Antibody side chains at the surface of 5-hydroxyisourate hydrolase

The surface of 5-hydroxyisourate hydrolase covered by this antibody Fv is built from several strands, their adjoining loops and a short stretch of helix. It mixes nonpolar and polar side chains with exposed backbone. All structures and binding effects described here are computed predictions, and none comes from experiment.

Target sequence: MGRLTTHVLDTAAGTPGKGMSVTLHKIVDNRRETLKTVVTNHDGRCDQPLLEGADFAVGVYELEFAAGDYFRAQGTQLPEPAFLDVVPLRFGIADVNAHYHVPLLVSPWSYSTYRGS

Starting antibody: VH: QVQLVQSGAEVKKPGSSVKVSCKASGYTSTDVIISWVRQAPGQGLEYLGYILDFIIPANYNEKFKGRVTITADKSTSTAYMELSSLRSEDTAVYYCARTPVKKKKGGPLDVWGQGTMVTVSS VL: DVVMTQSPLSLPVTLGQPASISCRSSQSLQVGPGNAYLNWFQQRPGQSPRRLIYKLSNLDSGVPDRFSGSGSGTDFTLKISRVEAEDVGVYYCMQTLEAIYTFGQGTKLEIK

Co-folded model of the target and the binder:
């Protein structure tokens, strides 16, 4: 049985992205249905998988990372509006037996992601 | 303790490609950023790009866009930097360096490889 | 791109005297009070760069306390309180505000 996980890495500080708000949506009929909001722990991870067990199902999902709020809380000077404020990552889950790891590498002006396992 | 060991010096002709390796040893954990930096003779440091945890890289310096490819082999903990369409201006020492993302106070580029001299001459 | 500008580019110093290297960024690197996305590296002759200081003022393990980093906003300074022979080399500042990191031009420290 697969699961969904994430990991926030702050490339500007070279540290885990502790304390970032992450919201998970499922995309149903072109609408976002919010499933949960969590805050990253001291390692920049979630304390539990974002999806596991019966809740881990085929579908289209989106993670929203509150990067702007994270950097502002650290005291970083950001423009208004911030270049990266809420970073969305929309992705599909097609294999319920696979682990989907969807991390965010982020700095105030850039981000990247990939599918890990 | 972590070490980054790079492949040996290379001499290349203009228009060819070079692939430099960087093997990380002394740890078994994931969540490490491997960055590539070069230094032309008598000149400063220039950042090329990076790869996370030996997976496809996220960012490249736009100056090298289309010519730099950063790849990795997770099973051997080895990152690679390939520079294509070599010019004489690409003659430089190429370094890899890491950022340990598991450490609360690690910070960027805390450990560097020994460097790989790449000479581009006809 | 965040442009990093160092001065001086060449710094001859008498042994035992202080040295100061300036670094200016084209954008603010400020992260709260006493912190910034600014790092310092030392490259001794014939060697790889070595990180001295990360996030403005944090000394790396094994770096002598005669080294210090300070500054705010766009203006930063690396100081060596008493230069020793082993301090010969080139010093670089580096920003990490943007994912494509950029370095200053380097400051060559020499004993005169």
């Amino acid at each position: 049985m697969g699961r969904l996980t994430t990991h926030v890495l702050d490339t500007a500080a070279g540290t885990p992205g502790k304390g970032m708000s992450v919201t998970l949506h499922k995309i149903v009929d072109n609408r976002r249905e919010t499933l949960k909001t969590v805050v990253t722990n001291h390692d920049g991870r979630c304390d539990q998988p974002l999806l596991e067990g019966a809740d881990f199902a085929v579908g289209v999902y989106e993670l929203e990372f509150a990067a702007g709020d994270y950097f502002r809380a650290q005291g970083t000077q950001l423009p208004e509006p911030a270049f990266l404020d809420v970073v969305p990552l929309r992705f599909g889950i097609a294999d319920v037996n696979a682990h989907y790891h969807v991390p965010l590498l982020v700095s105030p002006w850039s981000y990247s992601t990939y599918r890990g396992s | 303790q972590v070490q980054l060991v790079q492949s040996g010096a290379e001499v290349k002709k203009p228009g060819s490609s070079v692939k430099v390796s960087c093997k990380a040893s002394g740890y078994t954990s994931t969540d490490v950023i491997i960055s590539w930096v070069r230094q032309a003779p008598g000149q400063g440091l220039e950042y090329l790009g990076y790869i996370l945890d030996f997976i496809i890289p996220a960012n490249y310096n736009e100056k090298f866009k289309g010519r730099v490819t950063i790849t990795a082999d997770k099973s051997t903990s080895t990152a690679y930097m390939e520079l294509s369409s070599l010019r004489s201006e690409d003659t430089a020492v190429y370094y890899c360096a890491r950022t340990p993302v598991k450490k609360k106070k690690g910070g960027p580029l805390d450990v560097w490889g020994q460097g790989t001299m790449v000479t581009v001459s006809s | 791109d965040v442009v990093m500008t160092q001065s001086p580019l060449s710094l001859p110093v008498t042994l035992g005297q202080p040295a100061s290297i300036s670094c200016r960024s084209s954008q603010s690197l400020q992260v709260g009070p006493g912190n910034a996305y600014l790092n310092w590296f030392q490259q001794r002759p014939g060697q790889s760069p070595r990180r001295l200081i990360y996030k403005l003022s944090n000394l790396d393990s094994g770096v002598p306390d005669r080294f210090s980093g300070s500054g705010s906003g766009t203006d930063f300074t690396l100081k060596i309180s008493r230069v020793e022979a082993e301090d010969v080399g080139v010093y670089y500042c580096m920003q990490t505000l943007e994912a494509i990191y950029t370095f200053g031009q380097g400051t060559k420290l020499e004993i005169k």

Residues are numbered sequentially along each chain, without an antibody numbering scheme. Antibody residues are marked heavy or light, and all others belong to the target. Each variant is made from the best design so far, called the incumbent, and is compared with it.

The first variant, heavy G107T, scores below the starting design. The swap puts a branched side chain on a flexible glycine in CDR-H3, which could restrict the loop. Neither design can be placed reliably on the target, however, so contacts offer no explanation.

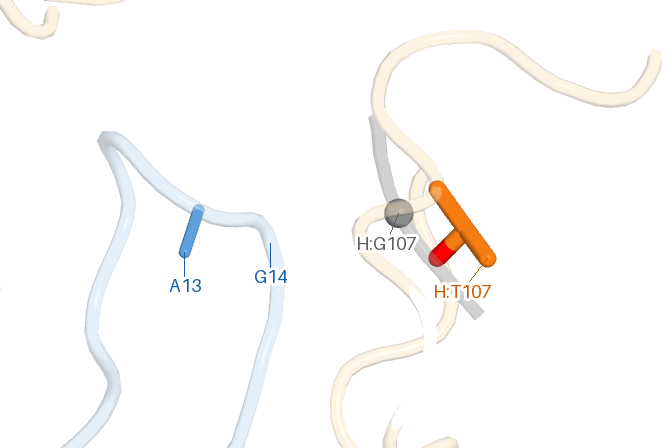
Heavy G107T near target Ala13 and Gly14, with the old side chain in gray, the new one in orange and the target's residues in blue. Only one of the repeated predictions is pictured each time, with dashes for its possible hydrogen bonds; some don't hold up in repeat predictions, and the text doesn't count them.

Light Y37F, in CDR-L1, has a negative predicted effect. The ring stays and only the hydroxyl goes, which suggests that the hydroxyl is useful. With the binding geometry still uncertain, it cannot be assigned a partner.

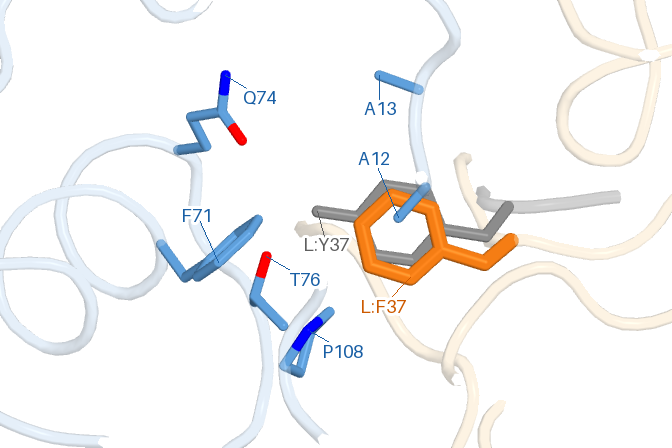
Light Y37F among target residues including Ala12, Thr76 and Pro108.

Heavy I56Y in CDR-H2 and light Q27P in CDR-L1 together score above the starting design, and this variant becomes the incumbent. The model now settles on a definite arrangement. Heavy Tyr56 lies against target Tyr114 and Gly116, while light Pro27 rests on target Trp109. Tyrosine and proline both offer ring surfaces that suit aromatic partners, although this comparison cannot divide the credit between them.

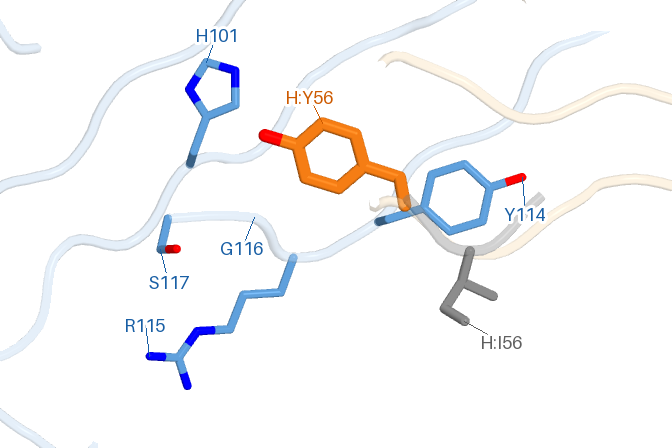
Heavy I56Y near target Tyr114 and Gly116, with the old antibody laid onto the new pose.

With heavy G106R, in CDR-H3, the design scores below the incumbent. The glycine only grazes target Gly14, and the arginine finds no lasting partner. Next to it, heavy Gly107 loses its backbone hydrogen bond with Gly14. Light Val31 also leaves target Thr76, though light Glu98 gains contact with Trp109. The long, charged side chain may disturb a loop that approaches the target through its backbone.

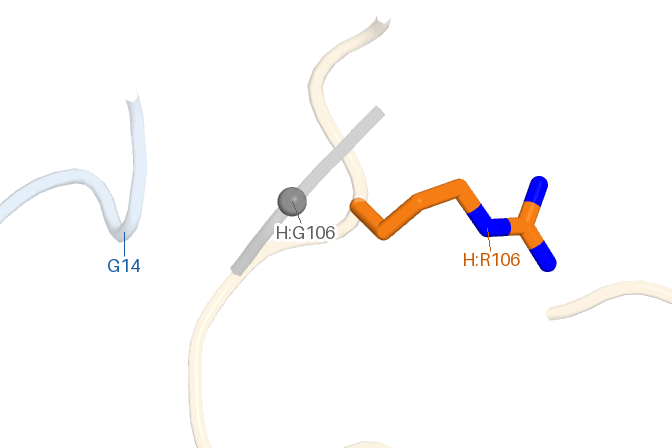
Heavy G106R shown with target Gly14.

The pair light P27S and light Y37R scores far below the incumbent, and the antibody no longer has a dependable placement. Before these swaps, light Pro27 meets target Trp109, while light Tyr37 fits against Ala12, Thr76 and Pro108 and forms a hydrogen bond with Thr76. Serine offers little nonpolar surface, and a flexible, charged arginine is an unlikely substitute for a ring lodged among three loops. Either swap could be responsible. The bond to Thr76 also suggests a reason for the earlier result with light Y37F.

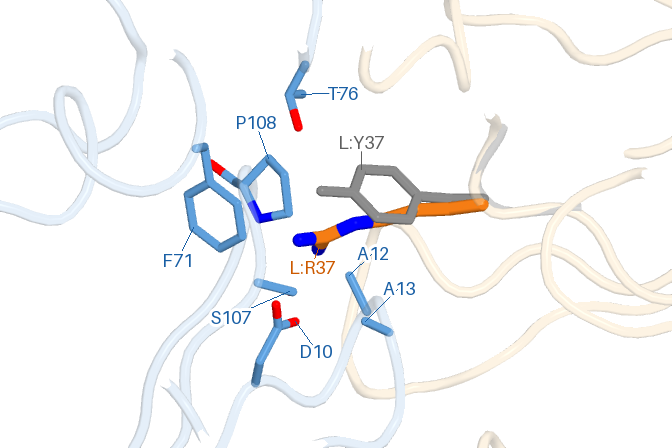
Light Y37R near target Ala12, Thr76 and Pro108, with the variant laid onto the earlier design's pose.

Heavy V101F, in CDR-H3, has a large positive predicted effect and is carried forward. Valine contacts target Leu9 and Thr15. Phenylalanine keeps both and reaches Gly14, while heavy Pro108 gains contact with Ala13 and Gly14. Small target residues leave their backbone accessible to a broad, flat side chain, so the likely benefit is fuller coverage of this patch and a closer fit of the whole loop.

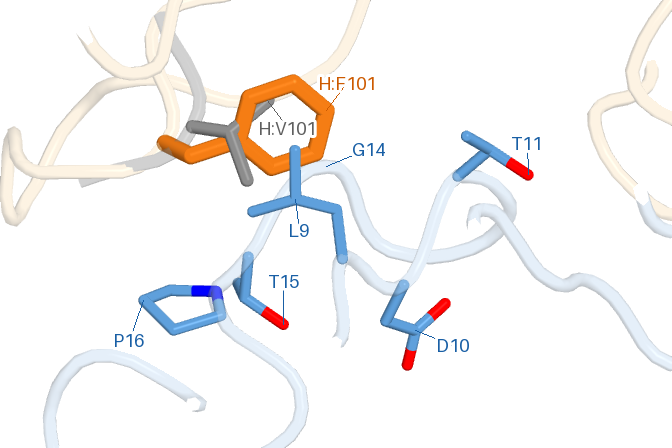
Heavy V101F beside target Leu9, Thr11, Gly14 and Thr15.

For heavy Y56K, the predicted effect is negative. The tyrosine's contacts with target Tyr114 and Gly116 disappear, and lysine makes no persistent ones in their place. This single swap supports a contribution from the aromatic ring, which a slender chain with a charged tip does not appear to reproduce.

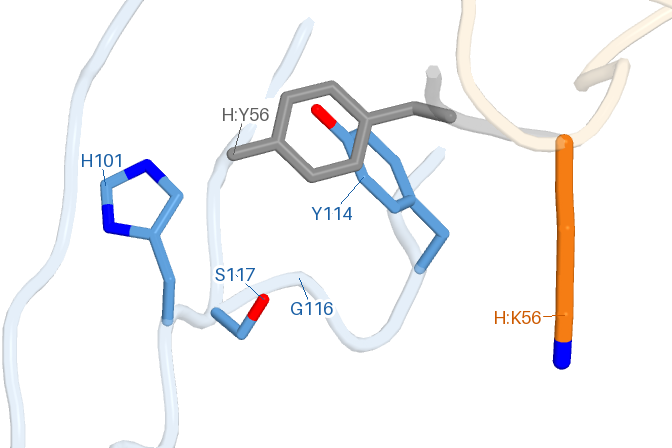
Heavy Y56K with target His101, Tyr114, Gly116 and Ser117.

A variant combining light P27V and light V31Y, both in CDR-L1, scores below the incumbent. Each position keeps its target partner, Trp109 and Thr76 respectively. Light Gly32 even adds a backbone hydrogen bond with Gln74, and light Tyr37 adds contact with Ala13. The contacts do not explain the decline, and the two swaps cannot be judged separately.

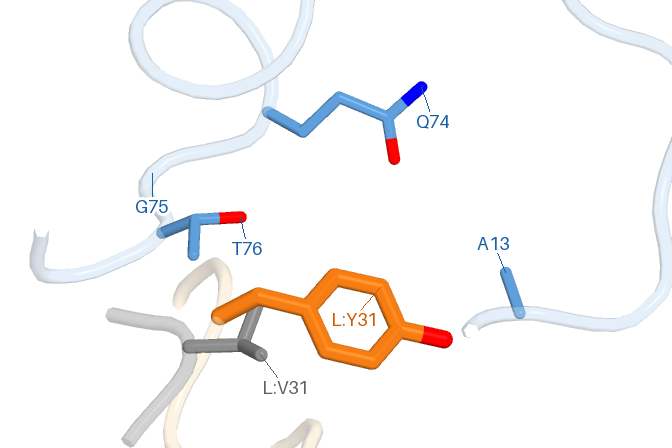
Light V31Y near target Ala13, Gln74, Gly75 and Thr76.

Heavy I33Y in CDR-H1, together with light Q30H in CDR-L1, has a strongly negative predicted effect. Heavy Ile33 only brushes target Thr11 and Leu105, whereas the tyrosine sits more firmly against Thr11 alone. Light His30 preserves the glutamine's packing and backbone hydrogen bond with target Gln77. Elsewhere, light Val31 gains a backbone bond with Thr76, and heavy Pro108 loses contact with Gly14. These modest shifts do not readily account for so large a drop.

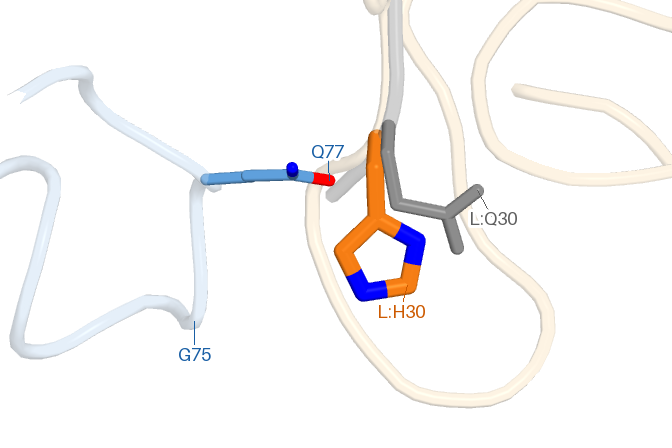
Light Q30H alongside target Gly75 and Gln77.

Light L97Y, in CDR-L3, scores below the incumbent. The leucine lies against target Pro108 and Trp109, and its backbone forms hydrogen bonds with Ser107 and the backbone of Trp109. Tyrosine retains all of this and adds another hydrogen bond to Trp109, so no lost contact explains the result. One possibility is that the new bond does not repay the cost of fitting a larger side chain and stripping water from its hydroxyl.

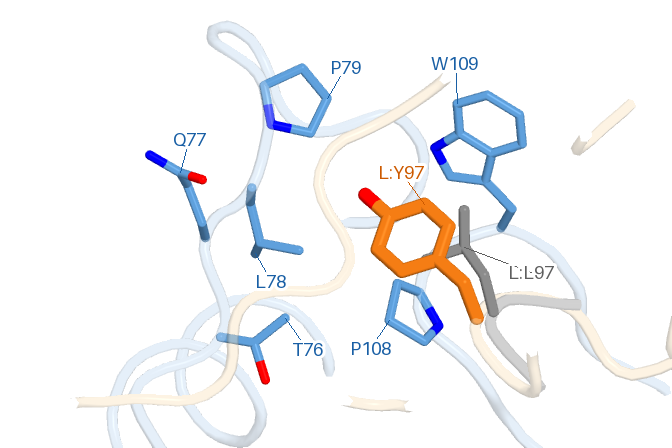
Light L97Y among target residues including Gln77, Pro108 and Trp109.

On its own, heavy I33Q scores far below the incumbent. Glutamine keeps a faint contact with target Thr11 and gives up the one with Leu105, while light Tyr37 gains contact with Phe71. So little changes at the interface that the cause may lie within the antibody, where isoleucine could support the neighboring loops. That reading also fits the variant with tyrosine at this position.

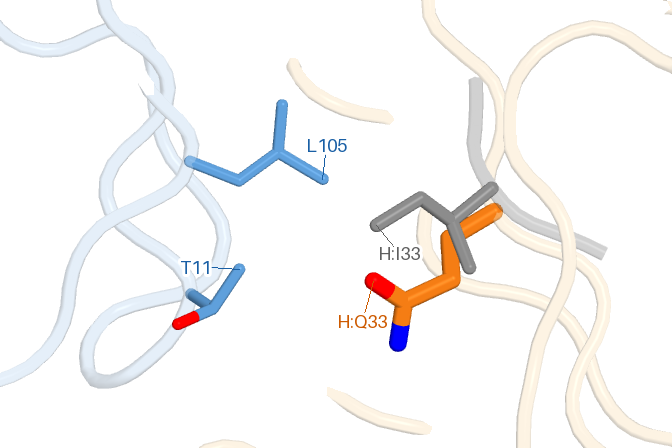
Heavy I33Q with target Thr11 and Leu105.

The predicted effect of light P27I is negative. Isoleucine still meets target Trp109, but light Val2 loses its contact with that residue, light Leu97 loses its backbone bond to it, and light Gln30 no longer packs against Gln77. New hydrogen bonds from heavy Pro57 and heavy Asn59 to Tyr114, and a contact between light Tyr37 and Ala13, do not compensate. Proline may help by holding the loop in shape, an idea consistent with the serine and valine variants too.

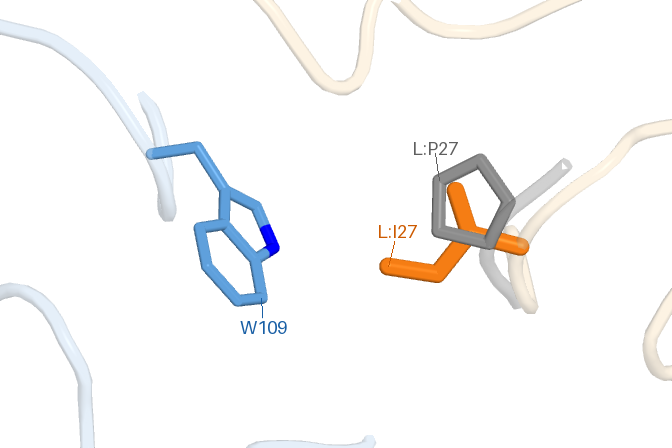
Light P27I beside target Trp109.

Light G32N, in CDR-L1, scores above the incumbent and replaces it. The backbone hydrogen bond with target Gly75 survives, and the new side chain also settles against that residue. Asparagine tolerates many of the backbone conformations that glycine adopts, so it plausibly adds contact without distorting the turn.

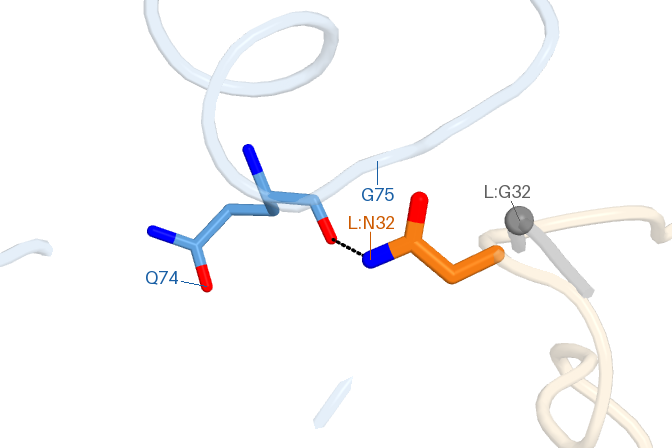
Light G32N next to target Gln74 and Gly75.

Combining heavy Y50E in CDR-H2 with light L97S gives a large negative predicted effect. Heavy Tyr50 covers target Leu105 and forms a hydrogen bond with Ser112, whereas glutamate only skims the leucine. Light Ser97 keeps the backbone bonds but loses the packing against target Pro108 and Trp109. Heavy Leu52, heavy Pro57 and heavy Pro108 also part from Leu105, Tyr114 and Ala13, respectively. New heavy-chain hydrogen bonds to target Ser112 and Ser117 and a contact with His42 do not make up the difference. Lost nonpolar contact is the likely cause, though each swap's share is unknown.

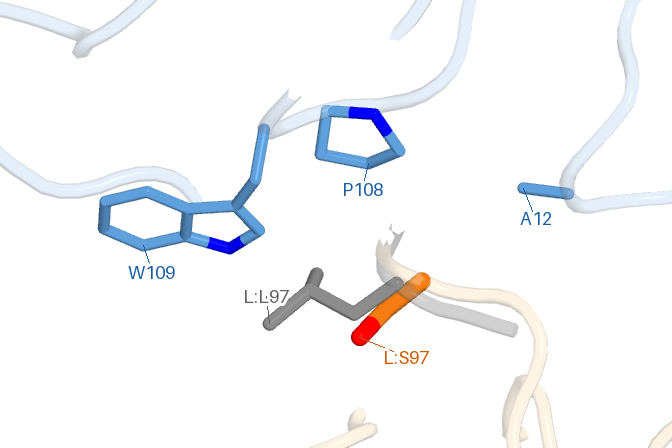
Light L97S with target Ala12, Pro108 and Trp109.

Heavy D31W, in CDR-H1, scores far below the incumbent. Aspartate forms a salt bridge with target Arg45, and tryptophan trades this for contact with His7 and Leu9. At this position, a complementary charge appears to be worth much more than added aromatic surface.

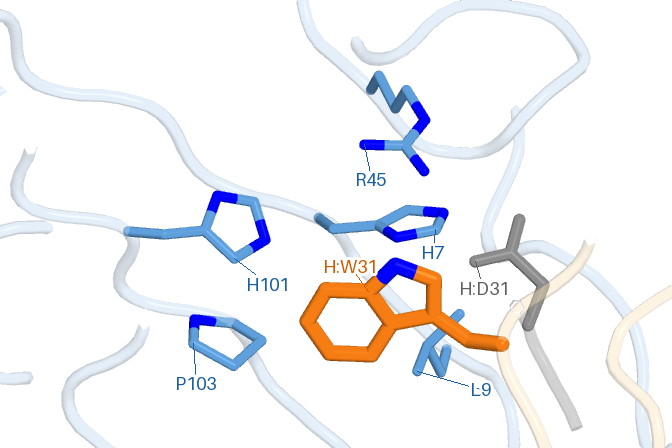
Heavy D31W among target residues including His7, Leu9 and Arg45.

The best design overall carries heavy I56Y, heavy V101F, light Q27P and light G32N. It scores far above the starting design, and its interface is predicted with confidence.

Final antibody: VH: QVQLVQSGAEVKKPGSSVKVSCKASGYTSTDVIISWVRQAPGQGLEYLGYILDFIYPANYNEKFKGRVTITADKSTSTAYMELSSLRSEDTAVYYCARTPFKKKKGGPLDVWGQGTMVTVSS VL: DVVMTQSPLSLPVTLGQPASISCRSSPSLQVNPGNAYLNWFQQRPGQSPRRLIYKLSNLDSGVPDRFSGSGSGTDFTLKISRVEAEDVGVYYCMQTLEAIYTFGQGTKLEIK

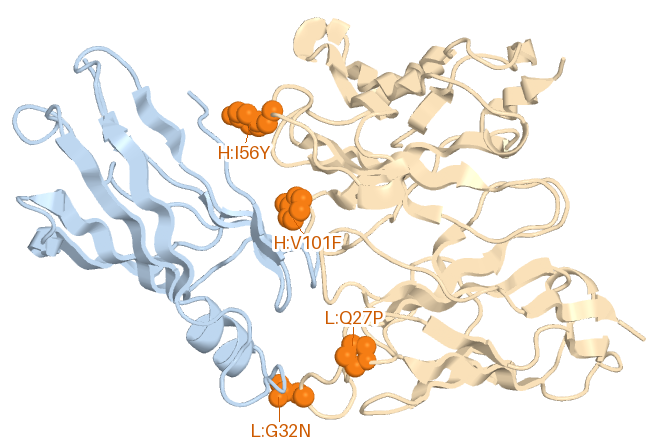
The whole final complex, with the target in pale blue, the antibody in pale orange and the side chains that differ from the start as orange spheres.

The predictions favor a binder that covers the target's nonpolar patches with well-fitted side chains. This means aromatic heavy Phe101 over target Leu9, Gly14 and Thr15, and aromatic heavy Tyr56 against Tyr114, joined by acidic heavy Asp31 opposite Arg45. Heavy Ile33 is also favored despite its slight contact. Heavy Tyr50 seems well suited to Leu105 and Ser112, though the evidence comes from a paired swap.

On the light chain, the predictions favor rigid light Pro27 and aliphatic light Leu97 around target Trp109, light Tyr37 with its hydroxyl available to Thr76, and compact light Asn32 beside Gly75. They disfavor replacing contact rings with charged side chains, enlarging heavy Gly106 or heavy Gly107, and exchanging the salt bridge for bulk. An extra contact or hydrogen bond is no assurance of better predicted binding, and the single swaps that help here add packing while preserving the interactions already in place.